User: The target is the tRNA (N6-threonylcarbamoyladenosine(37)-N6)-methyltransferase TrmO.

Target sequence: MDITYTPIGILHTPFTTPQGMPIQPKGARGVRGELELDPKFEAGLVDIDGFSHLILLYHFHAAGETRLTVTPYLDTASHGVFATRAPARPNSLGLSVVKLVGVRGSVLELEDVDVLDGTPVLDVKPYVPAFDTPVSEVRSGWLEEKGSDAGDARADKRFHEASGPSGASGASE

Starting minibinder: MEIDKEELRGVLRRAKAEGAGPAEAMDRFWRVFNARYREEALRLSDEELEELAQELLNIMAEFLSPPNAIEYIIAAFNHGY

The predicted pose of the binder on its target:
């Protein structure tokens, strides 16, 4: 069975050409972008401005051929593609959490965007800690060393592994 | 830090000549890069990493489409893979 999706919009970001784009080793903090939705979907944005963060589901339209293993930058080993978020995967879907900073009609103004310019977006969902933050101990596998300093939003490895943020039961919603 | 850019170009050039797609070519690229430079790269400042990322992006863009090269740099430097 084949599954077909139609993009709901297009991302506009500074990641346009190899020259002069904002490369940030600690993630894309503060990098602005916009999601331009097809205007026919504007009614779907009612109440979206009440959420500070959104989950974007998008298509890696420039992904290469499928691989089942990945050798990451700065790693001593390879990993199965499903233990990564690498773009060259059986279905080239991307997932990012971004900050919503404004809404202008059918355009979402975003921050913390590190996605290729022109990327087709398949869906948008609100990020909700009660749904999206596990209550039990979280382990990040082989990424614990590489991800420990990314985005500095975390206190340190002990807090990331031992306590986790709130959102434990969904009941807090 | 100093990288042997021609060695790294050679990796991508050979992969392309052998008919490898972009994903296989980049897997080979990272294996060579990691073997040579991992320990030094782990000690770089953020500024030095930005310069390194730009150098690697320029090499990749010679052999991959610009959008594909950009996605690999984002994956490596923003997300760690």
């Amino acid at each position: 069975m084949d599954i077909t999706y139609t993009p709901i919009g297009i991302l506009h970001t500074p990641f346009t050409t190899p020259q002069g784009m904002p490369i940030q080793p600690k993630g894309a903090r503060g990098v602005r972008g916009e999601l331009e939705l097809d205007p026919k979907f504007e009614a779907g944005l009612v109440d979206i401005d009440g959420f500070s963060h959104l989950i974007l589901l998008y298509h890696f339209h420039a992904a290469g051929e499928t691989r089942l293993t990945v050798t990451p930058y700065l790693d001593t080993a390879s990993h199965g593609v499903f233990a990564t978020r690498a773009p060259a995967r059986p279905n080239s879907l991307g997932l990012s959490v971004v900050k919503l900073v404004g809404v202008r009609g059918s355009v979402l103004e975003l921050e913390d965007v590190d996605v290729l310019d022109g990327t087709p977006v398949l869906d948008v969902k609100p990020y909700v800690p009660a749904f999206d933050t596990p209550v039990s101990e979280v382990r990040s596998g082989w990424l614990e060393e590489k991800g420990s300093d990314a985005g500095d939003a975390r206190a340190d490895k002990r807090f990331h592994e031992a306590s986790g943020p709130s959102g434990a039961s969904g009941a807090s919603e | 830090m100093e990288i042997d850019k021609e060695e790294l170009r050679g990796v991508l050039r050979r992969a392309k000549a052998e008919g490898a797609g972009p994903a296989e070519a980049m897997d080979r690229f990272w294996r060579v890069f990691n073997a040579r430079y991992r320990e030094e790269a782990l000690r770089l400042s953020d500024e030095e990493l930005e310069e390194l990322a730009q150098e690697l992006l320029n090499i990749m863009a010679e052999f991959l489409s610009p959008p594909n090269a950009i996605e690999y740099i984002i994956a490596a430097f923003n997300h760690g893979y």

Advisor: Every structure and binding outcome discussed here is a computational prediction, not a measurement.

User: In the binder's helix 3, D46 forms a salt bridge with target K26, and E50 rests on target P25. Is D46Q+E50S harmful or helpful to the complex?

Advisor: Neither; it is predicted to be roughly neutral, so the starting design remains the parent sequence. Q46 gives up the salt bridge and lies against target P25, while S50 hydrogen-bonds to the backbone of target I23. Either the salt bridge matters little or the new contacts compensate.

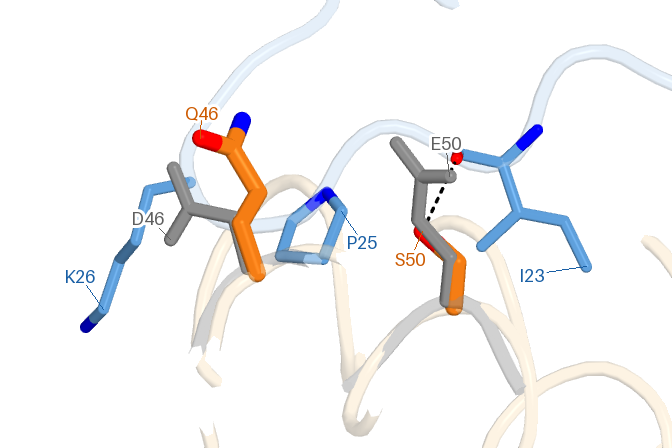
D46Q+E50S near target I23, P25 and K26, with old side chains gray, new ones orange and target residues blue. Dashes in these pictures mark polar contacts in a single prediction; only those that persist from model to model count as bonds in the text.

User: In binder helix 2, R31 touches target T71 near the like-charged R67, while R38 contacts target L74 and T76 and hydrogen-bonds to the L74 backbone. Does R31W+R38E lose or gain affinity?

Advisor: It loses predicted affinity and is set aside. W31 still touches T71, but E38 keeps only its packing against L74. Glutamate cannot donate a hydrogen bond to a backbone carbonyl as arginine can, a plausible cause, though W31 may contribute.

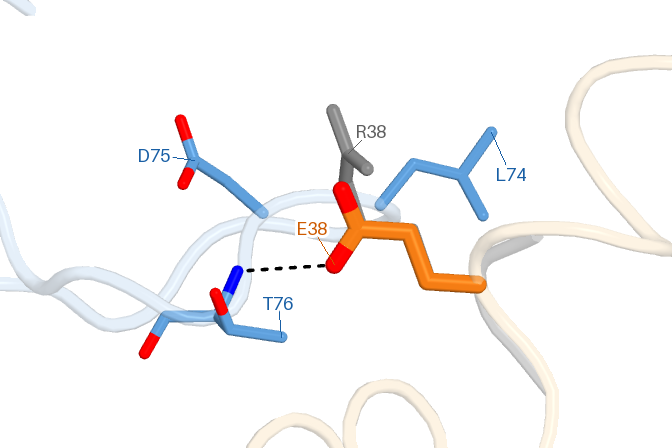
R38E beside target L74, D75 and T76, with the old binder superimposed on the new pose.

User: Also in helix 2, binder F33 sits against target Y73, and binder N34 hydrogen-bonds to the target backbone at P72, L74 and D75. Briefly: F33M+N34L and binding?

Advisor: It greatly impairs predicted binding, and the variant cannot be placed reliably on the target. Leucine's side chain cannot make asparagine's hydrogen bonds, which probably matters, but the two mutations are not tested separately.

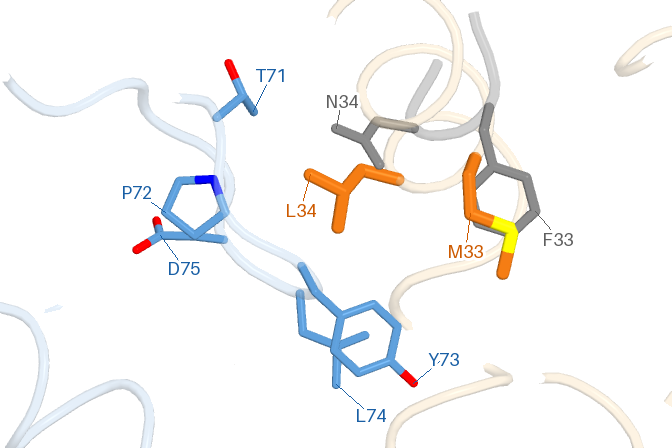
F33M+N34L by target T71, P72, Y73, L74 and D75.

User: R31S+I70N changes the binder arginine beside target T71 and a helix 4 isoleucine nestled among target F15, T17, M21 and L116. Claim: this variant and the parent sequence bind about equally. True or false?

Advisor: False; the variant is predicted to bind worse. S31 only grazes T71. N70 hydrogen-bonds to the target's T16 backbone and keeps M21 and L116, but loses F15 and T17. A polar amide may suit this largely hydrophobic patch poorly, and shortening R31 could also cost something.

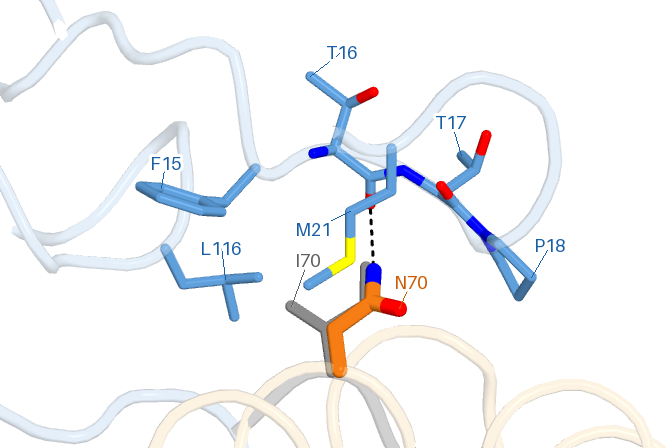
I70N among target F15, T16, T17, P18, M21 and L116.

User: G21, in a binder loop, just brushes target E65, and binder F33 leans on target Y73. Will the target be bound less tightly after G21K+F33N?

Advisor: Yes, far less tightly in the prediction, with no trustworthy pose to read contacts from. Asparagine may be too small and polar to cover the Y73 ring, or replacing the flexible glycine may strain the loop.

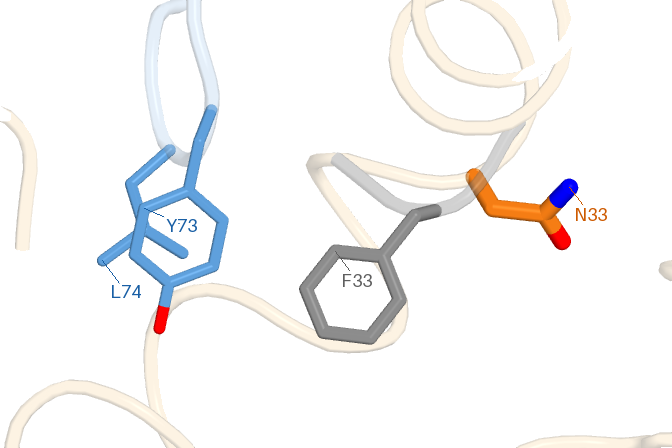
F33N near target Y73 and L74, with the variant superimposed on the earlier design's pose.

User: F33L+E71V alters that same partner of target Y73, plus binder E71 in helix 4, which touches target F60 and L116. I'm tempted to drop it. Would I miss a better binder?

Advisor: No, it is expected to bind about the same, so the parent sequence stays. L33 still meets Y73, suggesting that a nonaromatic hydrophobic side chain can serve here. V71 keeps L116 and trades F60 for target P87.

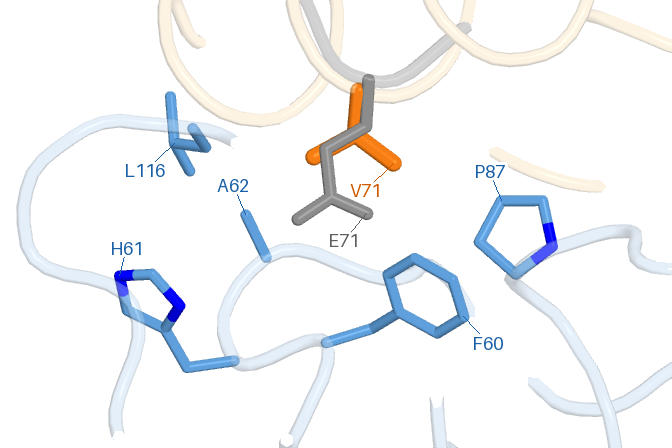
E71V with target F60, H61, A62, P87 and L116.

User: Binder A41 in helix 2 touches target L74, and binder D46 pairs with target K26. Does A41V+D46R help or harm the complex?

Advisor: Neither; modelled binding is about the same. V41 keeps the L74 contact, while R46 loses the salt bridge and scarcely reaches target P25. Two variants now lack that bridge without a clear penalty, so it seems dispensable.

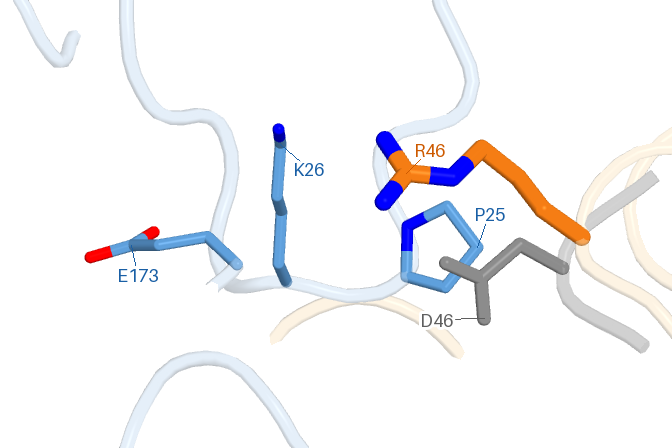
D46R with target P25, K26 and E173.

User: Binder N34 hydrogen-bonds to the backbone of target P72, L74 and D75, and binder Q54 in helix 3 to that of target P18. Does N34Y+Q54F gain or lose affinity relative to the parent sequence?

Advisor: It loses a great deal of predicted affinity, and no dependable pose emerges. Bulky rings replace both amides, probably breaking their bonds and crowding the target's loops. This again points to N34, without clearing Q54F.

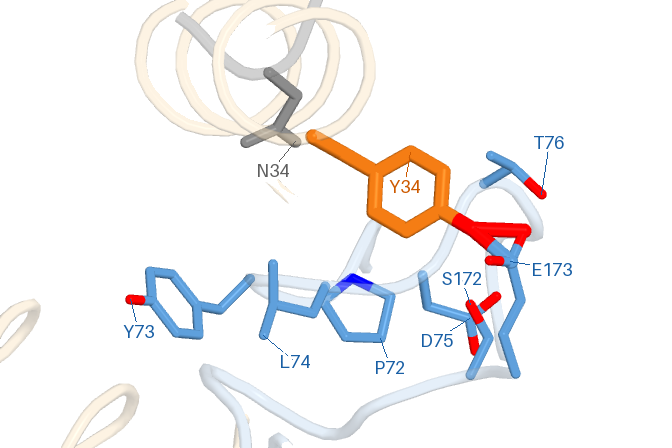
N34Y alongside target P72, Y73, L74, D75 and T76.

User: Binder I70 contacts target F15, T17, M21 and L116. The binder's terminal Y81 touches target R85, A86 and W142 and hydrogen-bonds to the R85 backbone. In brief: I70W+Y81V and binding?

Advisor: No clear predicted effect, so neither mutation is adopted here. W70 lies across target T16, T17, P18 and L116, while V81 touches only A86. Both may be tolerated, or a gain at one may mask a loss at the other.

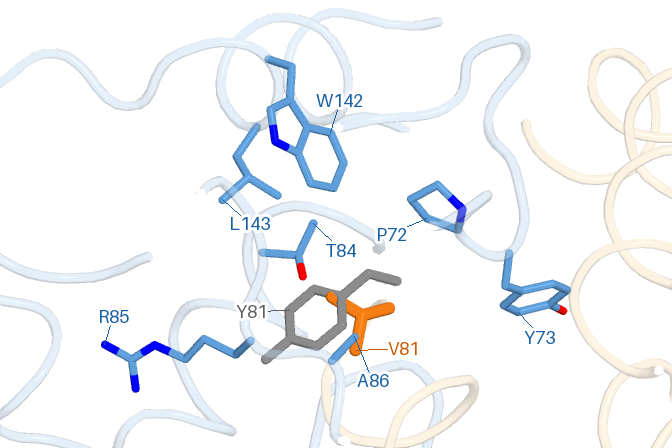
Y81V near target Y73, T84, R85, A86 and W142.

User: R38L+I70Y replaces the binder arginine bonded to the target's L74 backbone and the isoleucine on the target's F15 patch. True or false: it binds about as well as the parent sequence?

Advisor: False; computed binding is worse. L38 touches L74 but loses the hydrogen bond and target T76. Y70 keeps target F15, M21 and L116, while binder I74 loses F15 and binder Q54 loses its bond to target P18. Both variants lacking R38 fare worse, which suggests its bond matters, although the tyrosine may also displace its neighbours.

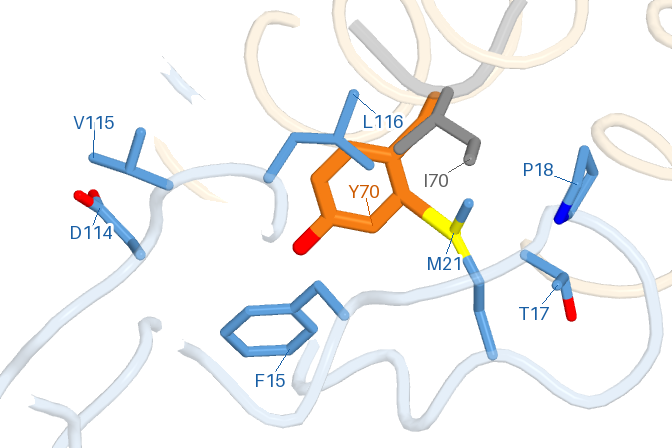
I70Y amid target F15, T17, P18, M21 and L116.

User: Binder F33 contacts target Y73, and binder L49 in helix 3 contacts target P25. Will F33L+L49E loosen the hold on the target?

Advisor: No, predicted binding is tighter, and this variant becomes the parent sequence. L33 and E49 keep the same partners. Contacts shift along binder helix 4, where E71 gains a hydrogen bond to the target's H61 backbone and N68 loses one to target A62. The contacts do not clearly explain the gain. The earlier neutral variant with F33L hints at L49E, but it also carries E71V.

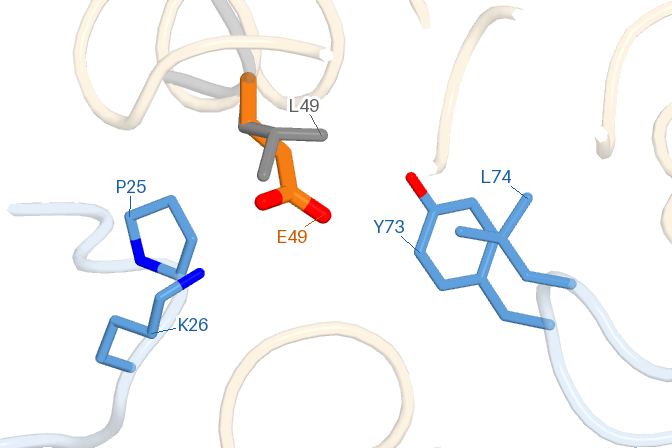
L49E with target P25, K26, Y73 and L74.

User: In this parent sequence, N68 in helix 4 touches target A62. Binder Y81 now lies against target V70, A86 and P87, with a backbone-to-backbone hydrogen bond to target Y73. Would dropping N68Q+Y81V mean missing a better binder?

Advisor: Yes, keep it; it is predicted to bind better and becomes the parent sequence. Q68 still touches A62. V81 retains the backbone bond, which needs no particular side chain, and fits against target V70, T84, R85 and A86. Binder I70 also gains target F15 and T16. Compact valine may suit this pose, but Y81V brings no gain alongside I70W, and N68Q could be responsible.

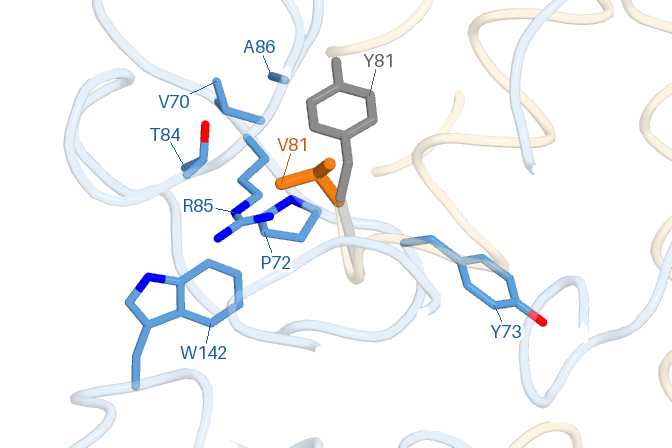
Y81V among target V70, P72, Y73, T84, R85 and A86.

User: At opposite ends of binder helix 4, P66 touches target P18 and N78 touches target G27. Is P66E+N78Y harmful or helpful?

Advisor: Helpful, by prediction, and both mutations join the parent sequence. E66 keeps P18. Y78 reaches target F15, Q24, G27, A28 and D114 and hydrogen-bonds to the target backbone at P22 and Q24. Its ring probably fills space that asparagine leaves empty, carrying a hydroxyl within reach of the loop. E66 may contribute too, as may a new salt bridge between binder D46 and target K157.

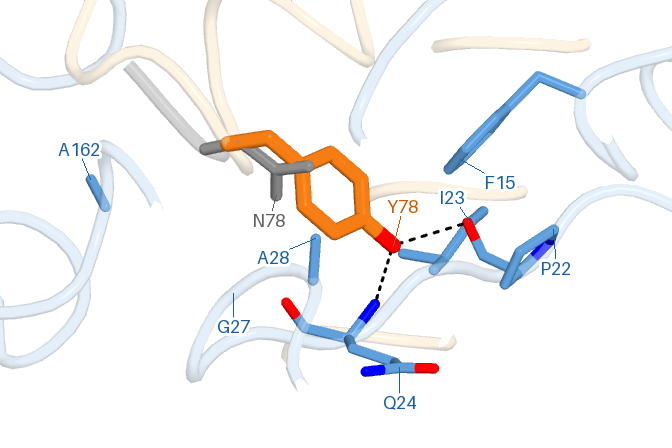
N78Y with target F15, P22, I23, Q24, G27 and A28.

User: Binder A23 in helix 2 sits against target G64, E65 and R67, its backbone bonded to E65. Binder I70 covers target F15, T16, T17, M21 and L116. Does A23F+I70V lose or gain affinity?

Advisor: It loses predicted affinity and is not kept. F23 retains the E65 bond and reaches target V70 and A88, but loses G64, and binder D27 loses its bond to the target's T71 backbone. Binder V70 trades target T16 for P18. The large ring may nudge helix 2 out of place, though the smaller valine could also fill its patch less well.

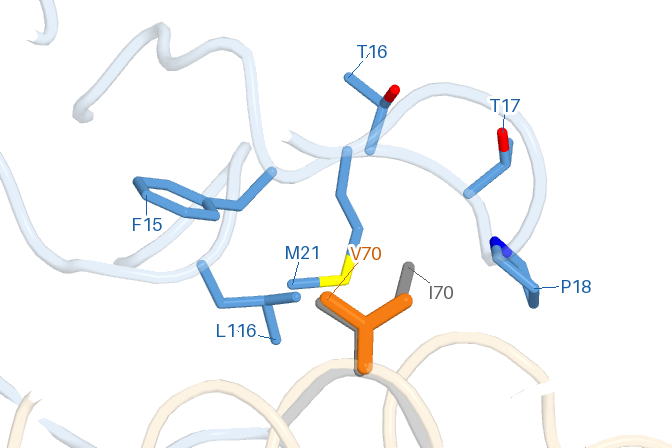
I70V against target F15, T16, T17, P18, M21 and L116.

User: A23Q+Y78E replaces that binder alanine beside target E65 and the tyrosine bonded to target P22 and Q24. Briefly, what happens to binding?

Advisor: Predicted binding falls sharply, so the parent sequence stands. Q23 touches target E65, R67 and A88 but loses its backbone bond, and binder D27 loses a hydrogen bond to target T71. E78 retains only target G27 and A28, bonding to the A28 backbone. Losing the tyrosine's broad contacts is a likely cause, perhaps compounded by crowding at position 23.

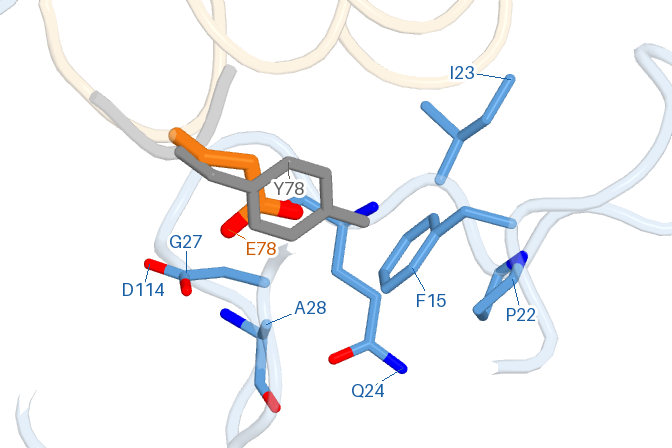
Y78E near target F15, P22, Q24, G27, A28 and D114.

User: Which design comes out best overall?

Advisor: The one carrying F33L+L49E+P66E+N68Q+N78Y+Y81V. It is predicted to bind far better than the starting design, with a confidently modelled interface.

Final sequence: MEIDKEELRGVLRRAKAEGAGPAEAMDRFWRVLNARYREEALRLSDEEEEELAQELLNIMAEFLSEPQAIEYIIAAFYHGV

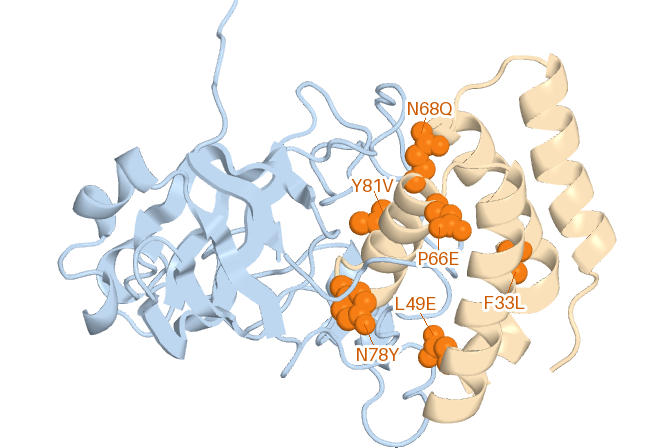
The whole final complex, with the target pale blue, the binder pale orange and side chains that differ from the start as orange spheres.

User: What does this target want from a binder?

Advisor: The predictions favor helices that hydrogen-bond to the backbone of its loops and cover the hydrophobic groups nearby. The mutations come in pairs, so each position's preference is an inference.

On binder helix 2, they favor a small A23, an acidic D27 facing target R67 and T71, and leucine or phenylalanine at 33 against target Y73. The binder's N34 amide and R38 guanidinium supply hydrogen bonds to the target backbone around L74.

On helix 4, they favor a hydrophobic residue such as isoleucine at 70, over target F15, M21 and L116, and tyrosine at 78, which both packs and hydrogen-bonds. Valine suits the terminal position 81. In helix 3, glutamate is accommodated at 49, and the charge at 46 appears negotiable, at least in the starting design.

The predictions argue against larger side chains at binder position 23, asparagine at 33 or 70, and replacements that remove the hydrogen bonds of N34, R38 or Y78.